# Changing a two-helix minibinder against a DUF4164 family protein

Target, a DUF4164 family protein from Pseudomonadota (possibly one domain of it): MTERNTVKIKRAEDLKSARKPSGDLNLRSENARLRAELATAQQRIAELEQRTADALNRIDWVLDSLHSLRESESS

Starting binder, 71 residues: MEELEEKLKKIAERLAKLPYALIDVSISIFKSGSPEKMRILAKLVKETFEVIKEAYDIMKEEIKLIKKKKK

The predicted pose of the binder on its target:
């Protein structure tokens, strides 16, 4: 009788205690981690977009330079 | 993401033109024998290889992003 009541109460308090504070901390920690990962991913995408635009400009510069060099050849 | 892919398509299209333009100009300058134009061509050859390498590195990073998105 007493042992069953103790286990019941202990189990309910353990679940409440472990779940409520531990569960909230885990969810808030995971939310913070996910937001940090999103921000990092967004920054990596922005950096890659800038690298891509710069690379396209460099390629166009090389192509324009080759065309100019070719045009100068007949003179 | 879509904007990045579109720019990568533009890079690929222009990269496809680079070897042909380079070869055409090289043949012309070789025939003319101009030392000054040879020097300019050598610089453009170097820039061509550097830009191809950068484009390859960019494509590798895009593929990594696509794989993460699919997961």
């Amino acid at each position: 009788m007493t042992e069953r009541n103790t286990v019941k109460i202990k189990r309910a308090e353990d679940l409440k205690s472990a779940r409520k504070p531990s569960g909230d901390l885990n969810l808030r920690s995971e939310n913070a981690r996910l937001r940090a990962e999103l921000a990092t991913a967004q920054q990596r995408i922005a950096e890659l977009e800038q690298r891509t635009a710069d690379a396209l400009n460099r390629i166009d510069w090389v192509l324009d330079s080759l065309h100019s060099l070719r045009e100068s050849e007949s003179s | 993401m879509e904007e990045l892919e579109e720019k990568l398509k533009k890079i690929a299209e222009r990269l496809a033109k680079l070897p042909y333009a380079l070869i055409d100009v090289s043949i012309s300058i070789f025939k003319s024998g101009s030392p000054e134009k040879m020097r300019i061509l050598a610089k453009l050859v170097k820039e061509t290889f550097e830009v191809i390498k950068e484009a390859y590195d960019i494509m590798k990073e895009e593929i990594k992003l696509i794989k993460k998105k699919k997961k």

The site is a helical stretch of the target from R44 to E73. Nonpolar target residues, including L48, L56, I59, V62, L66 and L69, form a stripe bordered by charged ones such as R51, R58, D60 and R70. Both binder helices lie along it.

All structures and binding outcomes here are computed predictions, not measurements. Each mutant is made from, and compared with, the reference: the best design so far, initially the starting binder.

## L41V/L44Q/E62D

Binder L44 rests against target W61, S65 and L66. Binder L41 grazes target L66 and L69, and E62 grazes target L48. Does L41V/L44Q/E62D leave binding better or worse?

Prediction: Far worse, with no reliable modeled placement. A polar glutamine probably suits the largely nonpolar patch poorly, though no change is tested alone.

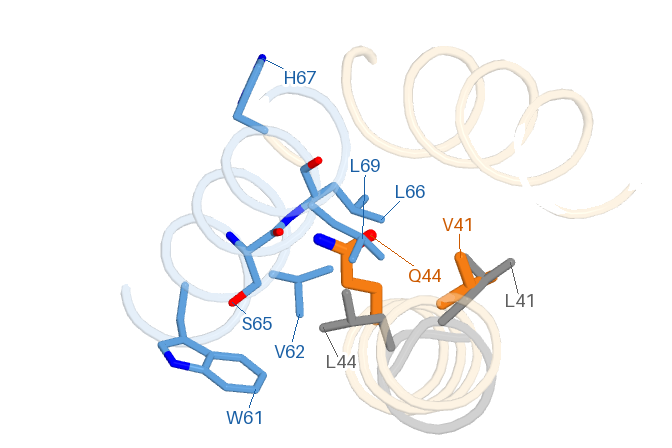
L44Q and L41V laid onto the reference pose, with old side chains gray, new ones orange, and target residues, including W61, L66 and L69, blue. Only one of the repeated predictions is pictured each time, with dashes for its possible hydrogen bonds; a bond that most other predictions lack is treated as absent in the text.

## D24E/K37A

Binder D24 forms a salt bridge with target R70, while K37 lies against target L69 and hydrogen-bonds to target S72. How does predicted affinity respond to D24E/K37A?

Prediction: It falls sharply, and the modeled pose is uncertain. Glutamate keeps the charge at 24, whereas alanine lacks lysine's reach and amino group, making K37A the likelier cause.

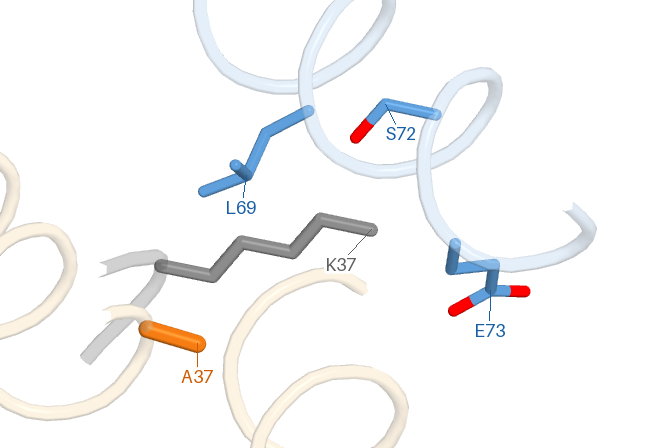
K37A laid onto the reference pose, with target L69, S72 and E73.

## R14K/I29A

Binder R14 touches target L56, I59 and L63 and pairs with target D60. Binder I29 meets target L69. Does R14K/I29A strengthen binding?

Prediction: No, predicted binding stays about the same, and the reference stands. K14 keeps the packing and salt bridge, so lysine seems an adequate substitute. A29 trades target L69 for a backbone hydrogen bond to target E73, and binder K37 loses its bond to the backbone of target S72.

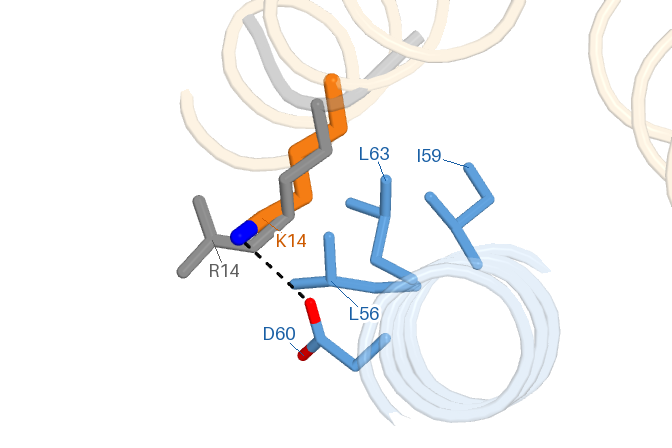
R14K with target L56, I59, D60 and L63.

## I11L/K37G/K68N

Binder I11 contacts target T52, L56 and I59, K37 engages target L69 and S72, and K68 sits near the like-charged target R44. Is it true that I11L/K37G/K68N leaves binding unaffected?

Prediction: No, expected binding drops steeply, with no dependable pose. Glycine removes K37's side chain and tends to destabilize helices. A second setback involving that lysine suggests it matters, without isolating it.

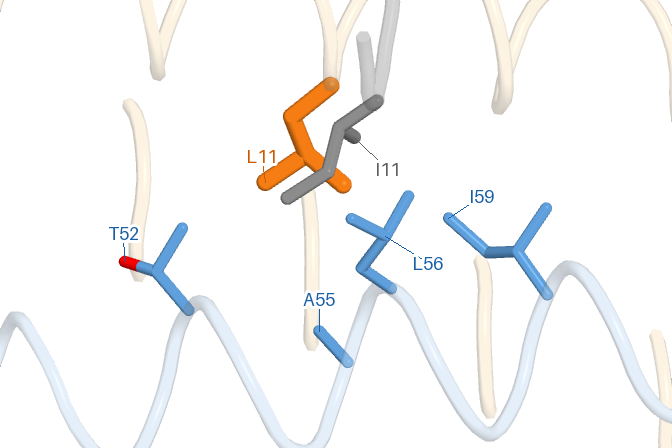
I11L laid onto the reference pose, with target T52, A55, L56 and I59.

## E3M/L22V/E61K

Binder E3 lies near the like-charged target E49, and L22 touches target L66. Binder E61 pairs with target R44 and contacts target L48. Would E3M/L22V/E61K be a stronger or weaker candidate?

Prediction: Neither; it seems equivalent in the model and is not kept. M3 has no stable contact, and V22 still meets target L66. K61 retains target L48 but loses the bridge and nears positive target R51, which gains a bridge to binder D57. Binder S28 loses its hydrogen bond to target E73. Gains and losses may cancel.

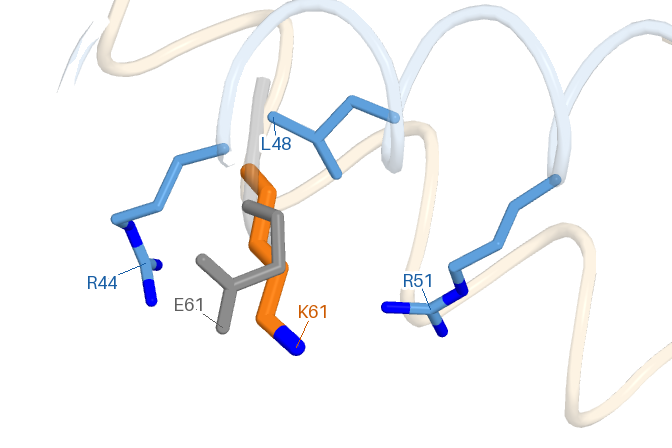
E61K with target R44, L48 and R51.

## M1K/L15F/D24Y

Binder M1 brushes target E49, L15 rests on target I59, and D24 pairs with target R70. Does M1K/L15F/D24Y bind better or worse than the reference?

Prediction: Much worse in the model, which cannot place it with confidence. Tyrosine cannot replace the salt bridge, and phenylalanine may crowd target I59. Either could contribute.

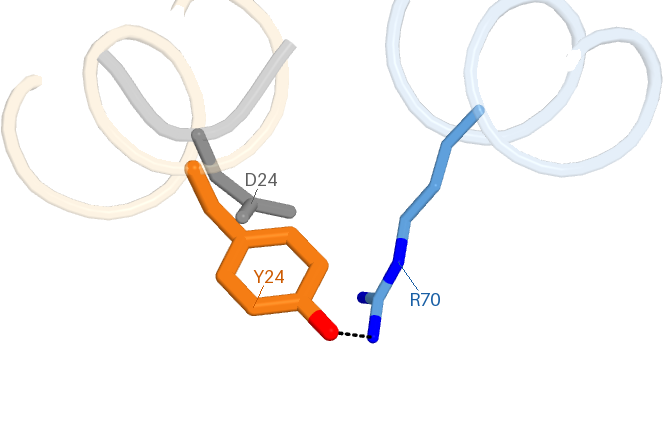
D24Y with target R70.

## R14K/L41V/I58L

Binder R14 spans target L56, I59, D60 and L63, L41 skims target L66 and L69, and I58 lies against target L48 and R51. What does R14K/L41V/I58L do to predicted affinity?

Prediction: It falls greatly, and no trustworthy pose emerges. Because R14K is tolerated alongside I29A, suspicion falls on L41V, I58L or both. Swaps between nonpolar residues still alter shape, and valine favors helices less than leucine does.

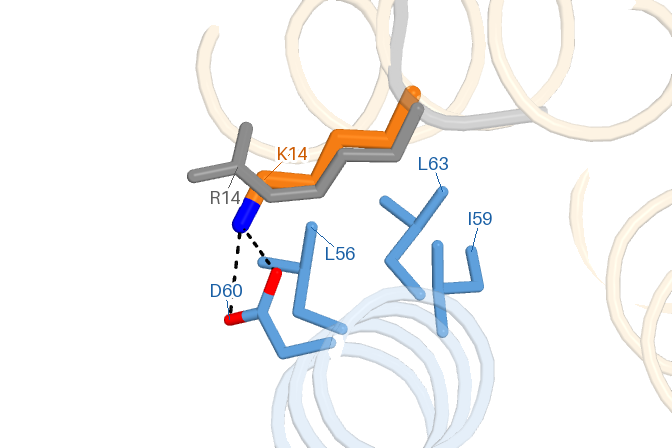
R14K with target L56, I59, D60 and L63.

## L41M/I58L/E62L

Binder L41 lightly touches target L66 and L69, I58 contacts target L48 and R51, and E62 just reaches target L48. Does L41M/I58L/E62L strengthen binding?

Prediction: No, modeled binding weakens. M41 settles against target L66 and L69, but L58 shifts to target R51 and T52, and L62 only grazes that threonine. Binder L4 loses target L48 and T52, and I11 loses target I59. Looser packing at this end may outweigh the gains.

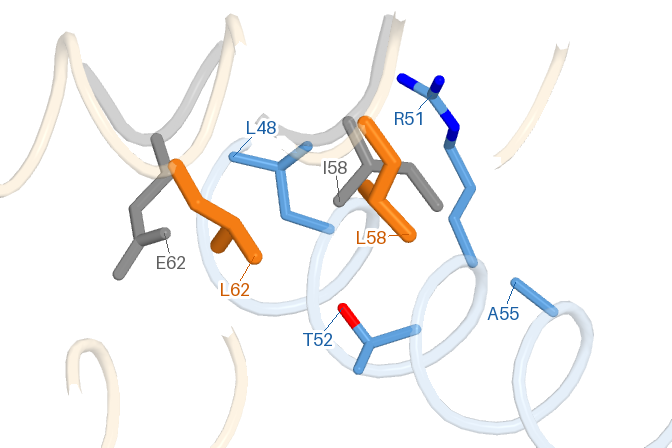
I58L and E62L with target L48, R51, T52 and A55.

## V25A/E47N

Binder V25 nestles among target L66, L69 and R70. Binder E47 pairs with target R58 and leans on target W61. Is it true that V25A/E47N leaves binding unaffected?

Prediction: No, predicted binding drops. A25 only brushes target L66 and R70, and N47 only brushes target W61 and V62. Binder S28 and E61 also lose their polar links to target E73 and R44. Reduced bulk and lost charge plausibly both count, despite some new packing elsewhere.

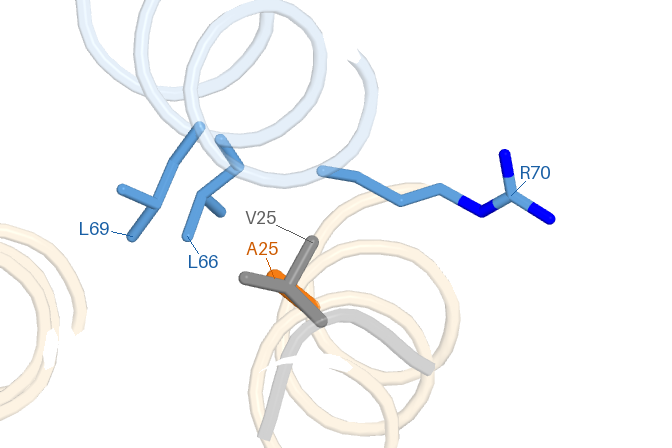
V25A with target L66, L69 and R70.

## L44Q/D57E

Binder L44 sits against target W61, S65 and L66, while D57 hardly reaches target R51. Would L44Q/D57E be a stronger or weaker candidate?

Prediction: Far weaker, it seems, with no convincing modeled pose. D57E is a mild change at the edge, and both mutants carrying L44Q fare badly, which points to a need for nonpolar packing at 44.

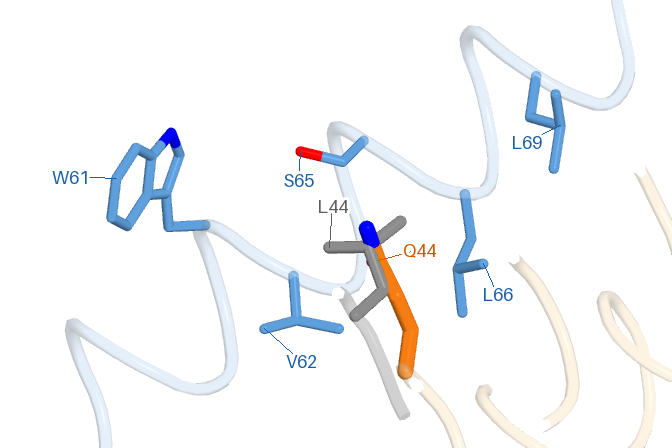
L44Q with target W61, V62, S65, L66 and L69.

## K17M/L18G/I58K

Binder K17 skims target L63, L18 contacts target V62 and L63, and I58 meets target L48 and R51. Does K17M/L18G/I58K leave binding better or worse?

Prediction: Computed binding is far worse, and the placement is unresolved. Glycine may loosen the first helix, while lysine at 58 would bring a positive charge beside target R51. Their effects cannot be separated.

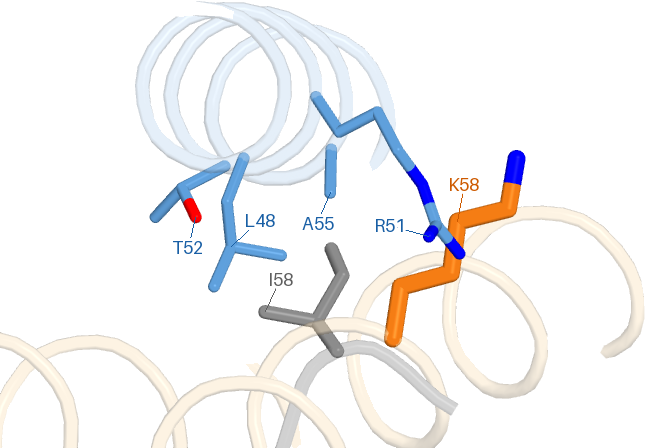
I58K laid onto the reference pose, with target L48, R51, T52 and A55.

## I29M/K37I/T48F

Binder I29 and K37 both touch target L69, K37 also bonds to target S72, and T48 grazes target V62. How does predicted affinity respond to I29M/K37I/T48F?

Prediction: It falls steeply, leaving no reliable pose. Isoleucine cannot supply lysine's hydrogen bonds, in keeping with the other K37 mutants, although a bulky phenylalanine at 48 could also disrupt the fit.

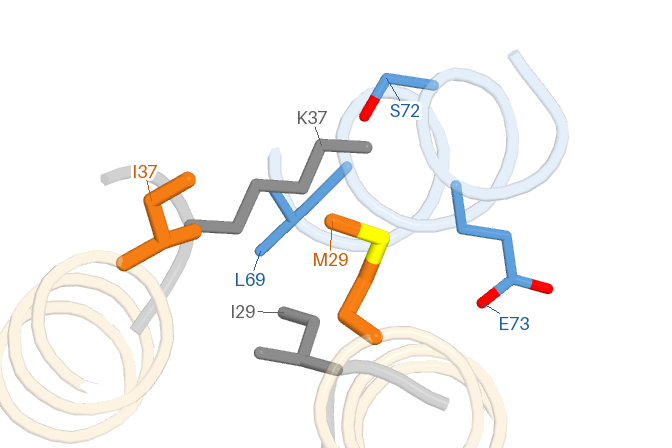
K37I and I29M laid onto the reference pose, with target L69, S72 and E73.

## R14F/L15Y/E54Q

Binder R14 pairs with target D60 amid target L56, I59 and L63. Binder L15 touches target I59, and E54 pairs with target R51. Does R14F/L15Y/E54Q strengthen binding?

Prediction: No, expected binding gets much weaker, and the docking is uncertain. Removing charged partners for target D60 and R51 while adding large rings near target I59 probably harms both attraction and fit.

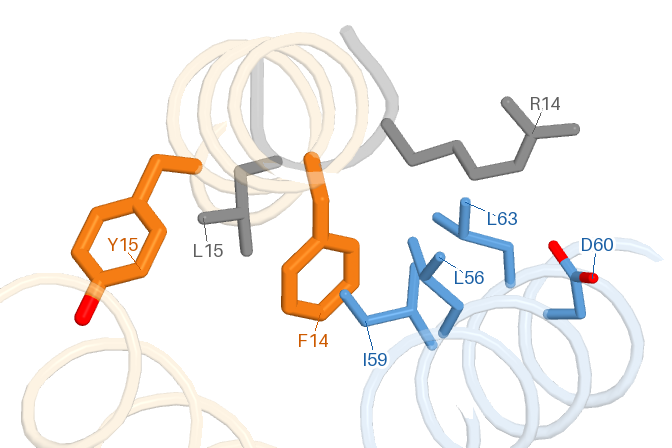
R14F and L15Y with target L56, I59, D60 and L63.

## L4F/E61V

Binder L4 contacts target L48, E49 and T52. Binder E61 bridges to target R44 and touches target L48. Is it true that L4F/E61V leaves binding unaffected?

Prediction: Yes, modeled binding is essentially unaffected, and the reference stays. F4 keeps target L48 and E49, V61 keeps target L48, and binder E54 adds packing against target R51. The bridge to target R44 appears dispensable.

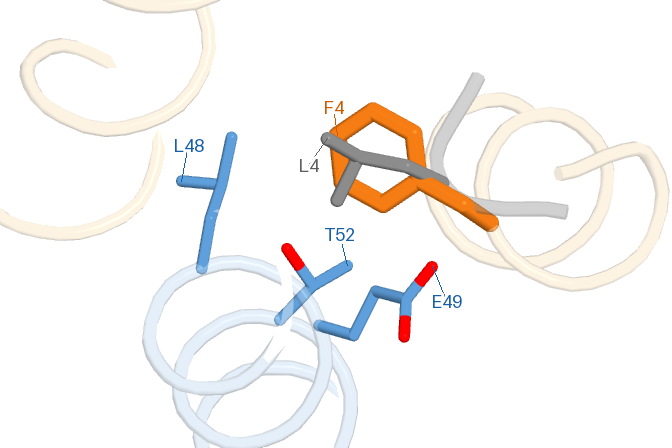
L4F with target L48, E49 and T52.

## R14K/K60R

Binder R14 lies across target L56, I59 and L63 and pairs with target D60, while K60 has no lasting target contact. Would R14K/K60R be a stronger or weaker candidate?

Prediction: Stronger, it seems from the model, and it becomes the reference. K14 preserves arginine's contacts and also packs against target D60. R60 still lacks a steady partner, and binder E61 loses its bridge to target R44. These contacts do not clearly explain the gain, and earlier R14K mutants bring none, so lysine alone cannot take the credit.

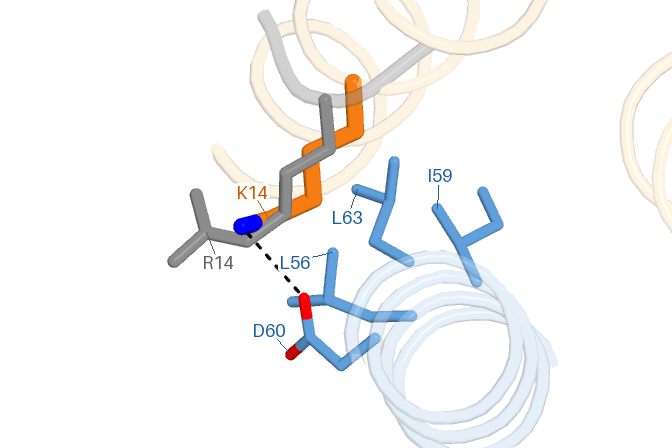
R14K with target L56, I59, D60 and L63.

## E50R/D57R

In the reference, now carrying R14K/K60R, binder E50 pairs with target R58 and D57 brushes target R51. Does E50R/D57R leave binding better or worse?

Prediction: Predicted binding is worse. R50 and R57 merely graze target R58 and R51 respectively, and binder E47 loses its packing against target V62. The likely cost is a lost salt bridge plus positive charge facing the target's arginines.

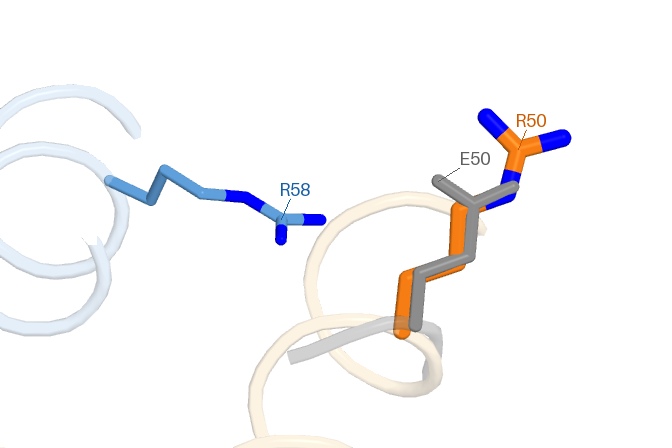
E50R with target R58.

## K7M/I11L/L18A

Binder K7 touches target T52, I11 meets target T52, L56 and I59, and L18 rests on target V62 and L63. What does K7M/I11L/L18A do to predicted affinity?

Prediction: It rises, and this mutant becomes the reference. M7 spreads over target E49, T52, A53 and L56, L11 sits on target A55 and L56, and A18 only skims target I59, L63 and L66. Among other shifts, binder V51 moves from target I59 to A55, and binder I58 gains target L48 and T52.

Methionine's broader nonpolar contact may drive the gain, though no change is isolated. The result also suggests that the glycines or other accompanying changes, rather than leucine at 11 or lost bulk at 18, explain the earlier I11L and L18G mutants.

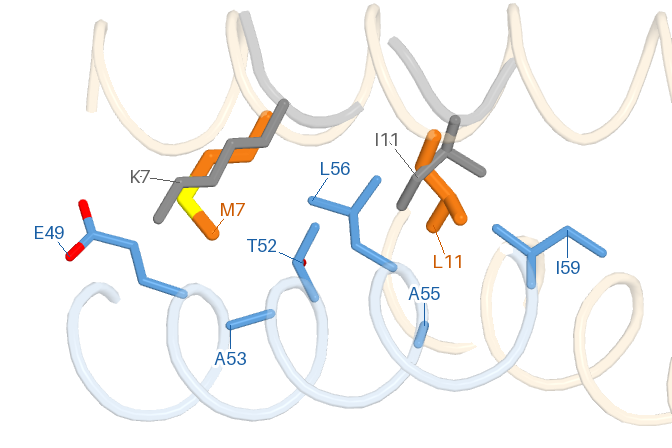
I11L and K7M with target E49, T52, A53, A55, L56 and I59.

## The resulting design

The best design is K7M/I11L/R14K/L18A/K60R, predicted to bind far better than the starting binder.

Final sequence: MEELEEMLKKLAEKLAKAPYALIDVSISIFKSGSPEKMRILAKLVKETFEVIKEAYDIMREEIKLIKKKKK

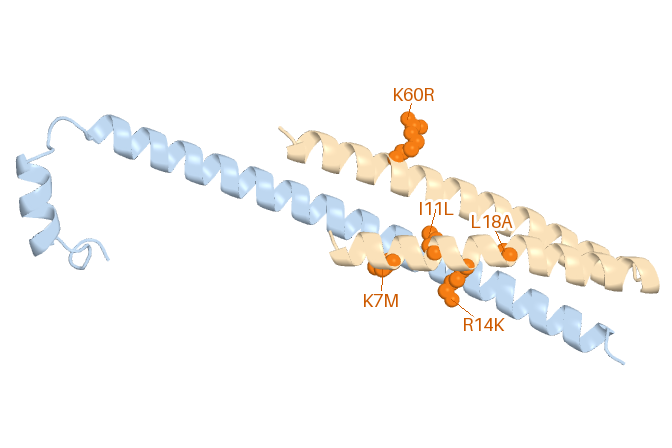
The whole final complex, with the target pale blue, the binder pale orange, and side chains that differ from the start as orange spheres.

## What this target wants from a binder

The predictions favor nonpolar side chains along the target's stripe. Binder L4, M7, L11, L15, V51 and I58 cover target L48 through I59, while binder L22, V25 and L44 gather around target L66. Binder positions 18 and 29 can accept alanine in the combinations tried.

Along the borders, they favor complementary charges: binder K14 for target D60, D24 for target R70, E47 and E50 for target R58, and E54 for target R51. Binder K37, which meets target L69, S72 and E73, appears especially worth keeping, whereas a bridge to target R44 seems optional.

They disfavor mutants that replace K37, make position 44 polar, shrink V25 or L41, alter I58, put glycine in a helix, add aromatic bulk at 15, or face target R58 with arginine. Because every mutant combines changes, each of these preferences remains an inference.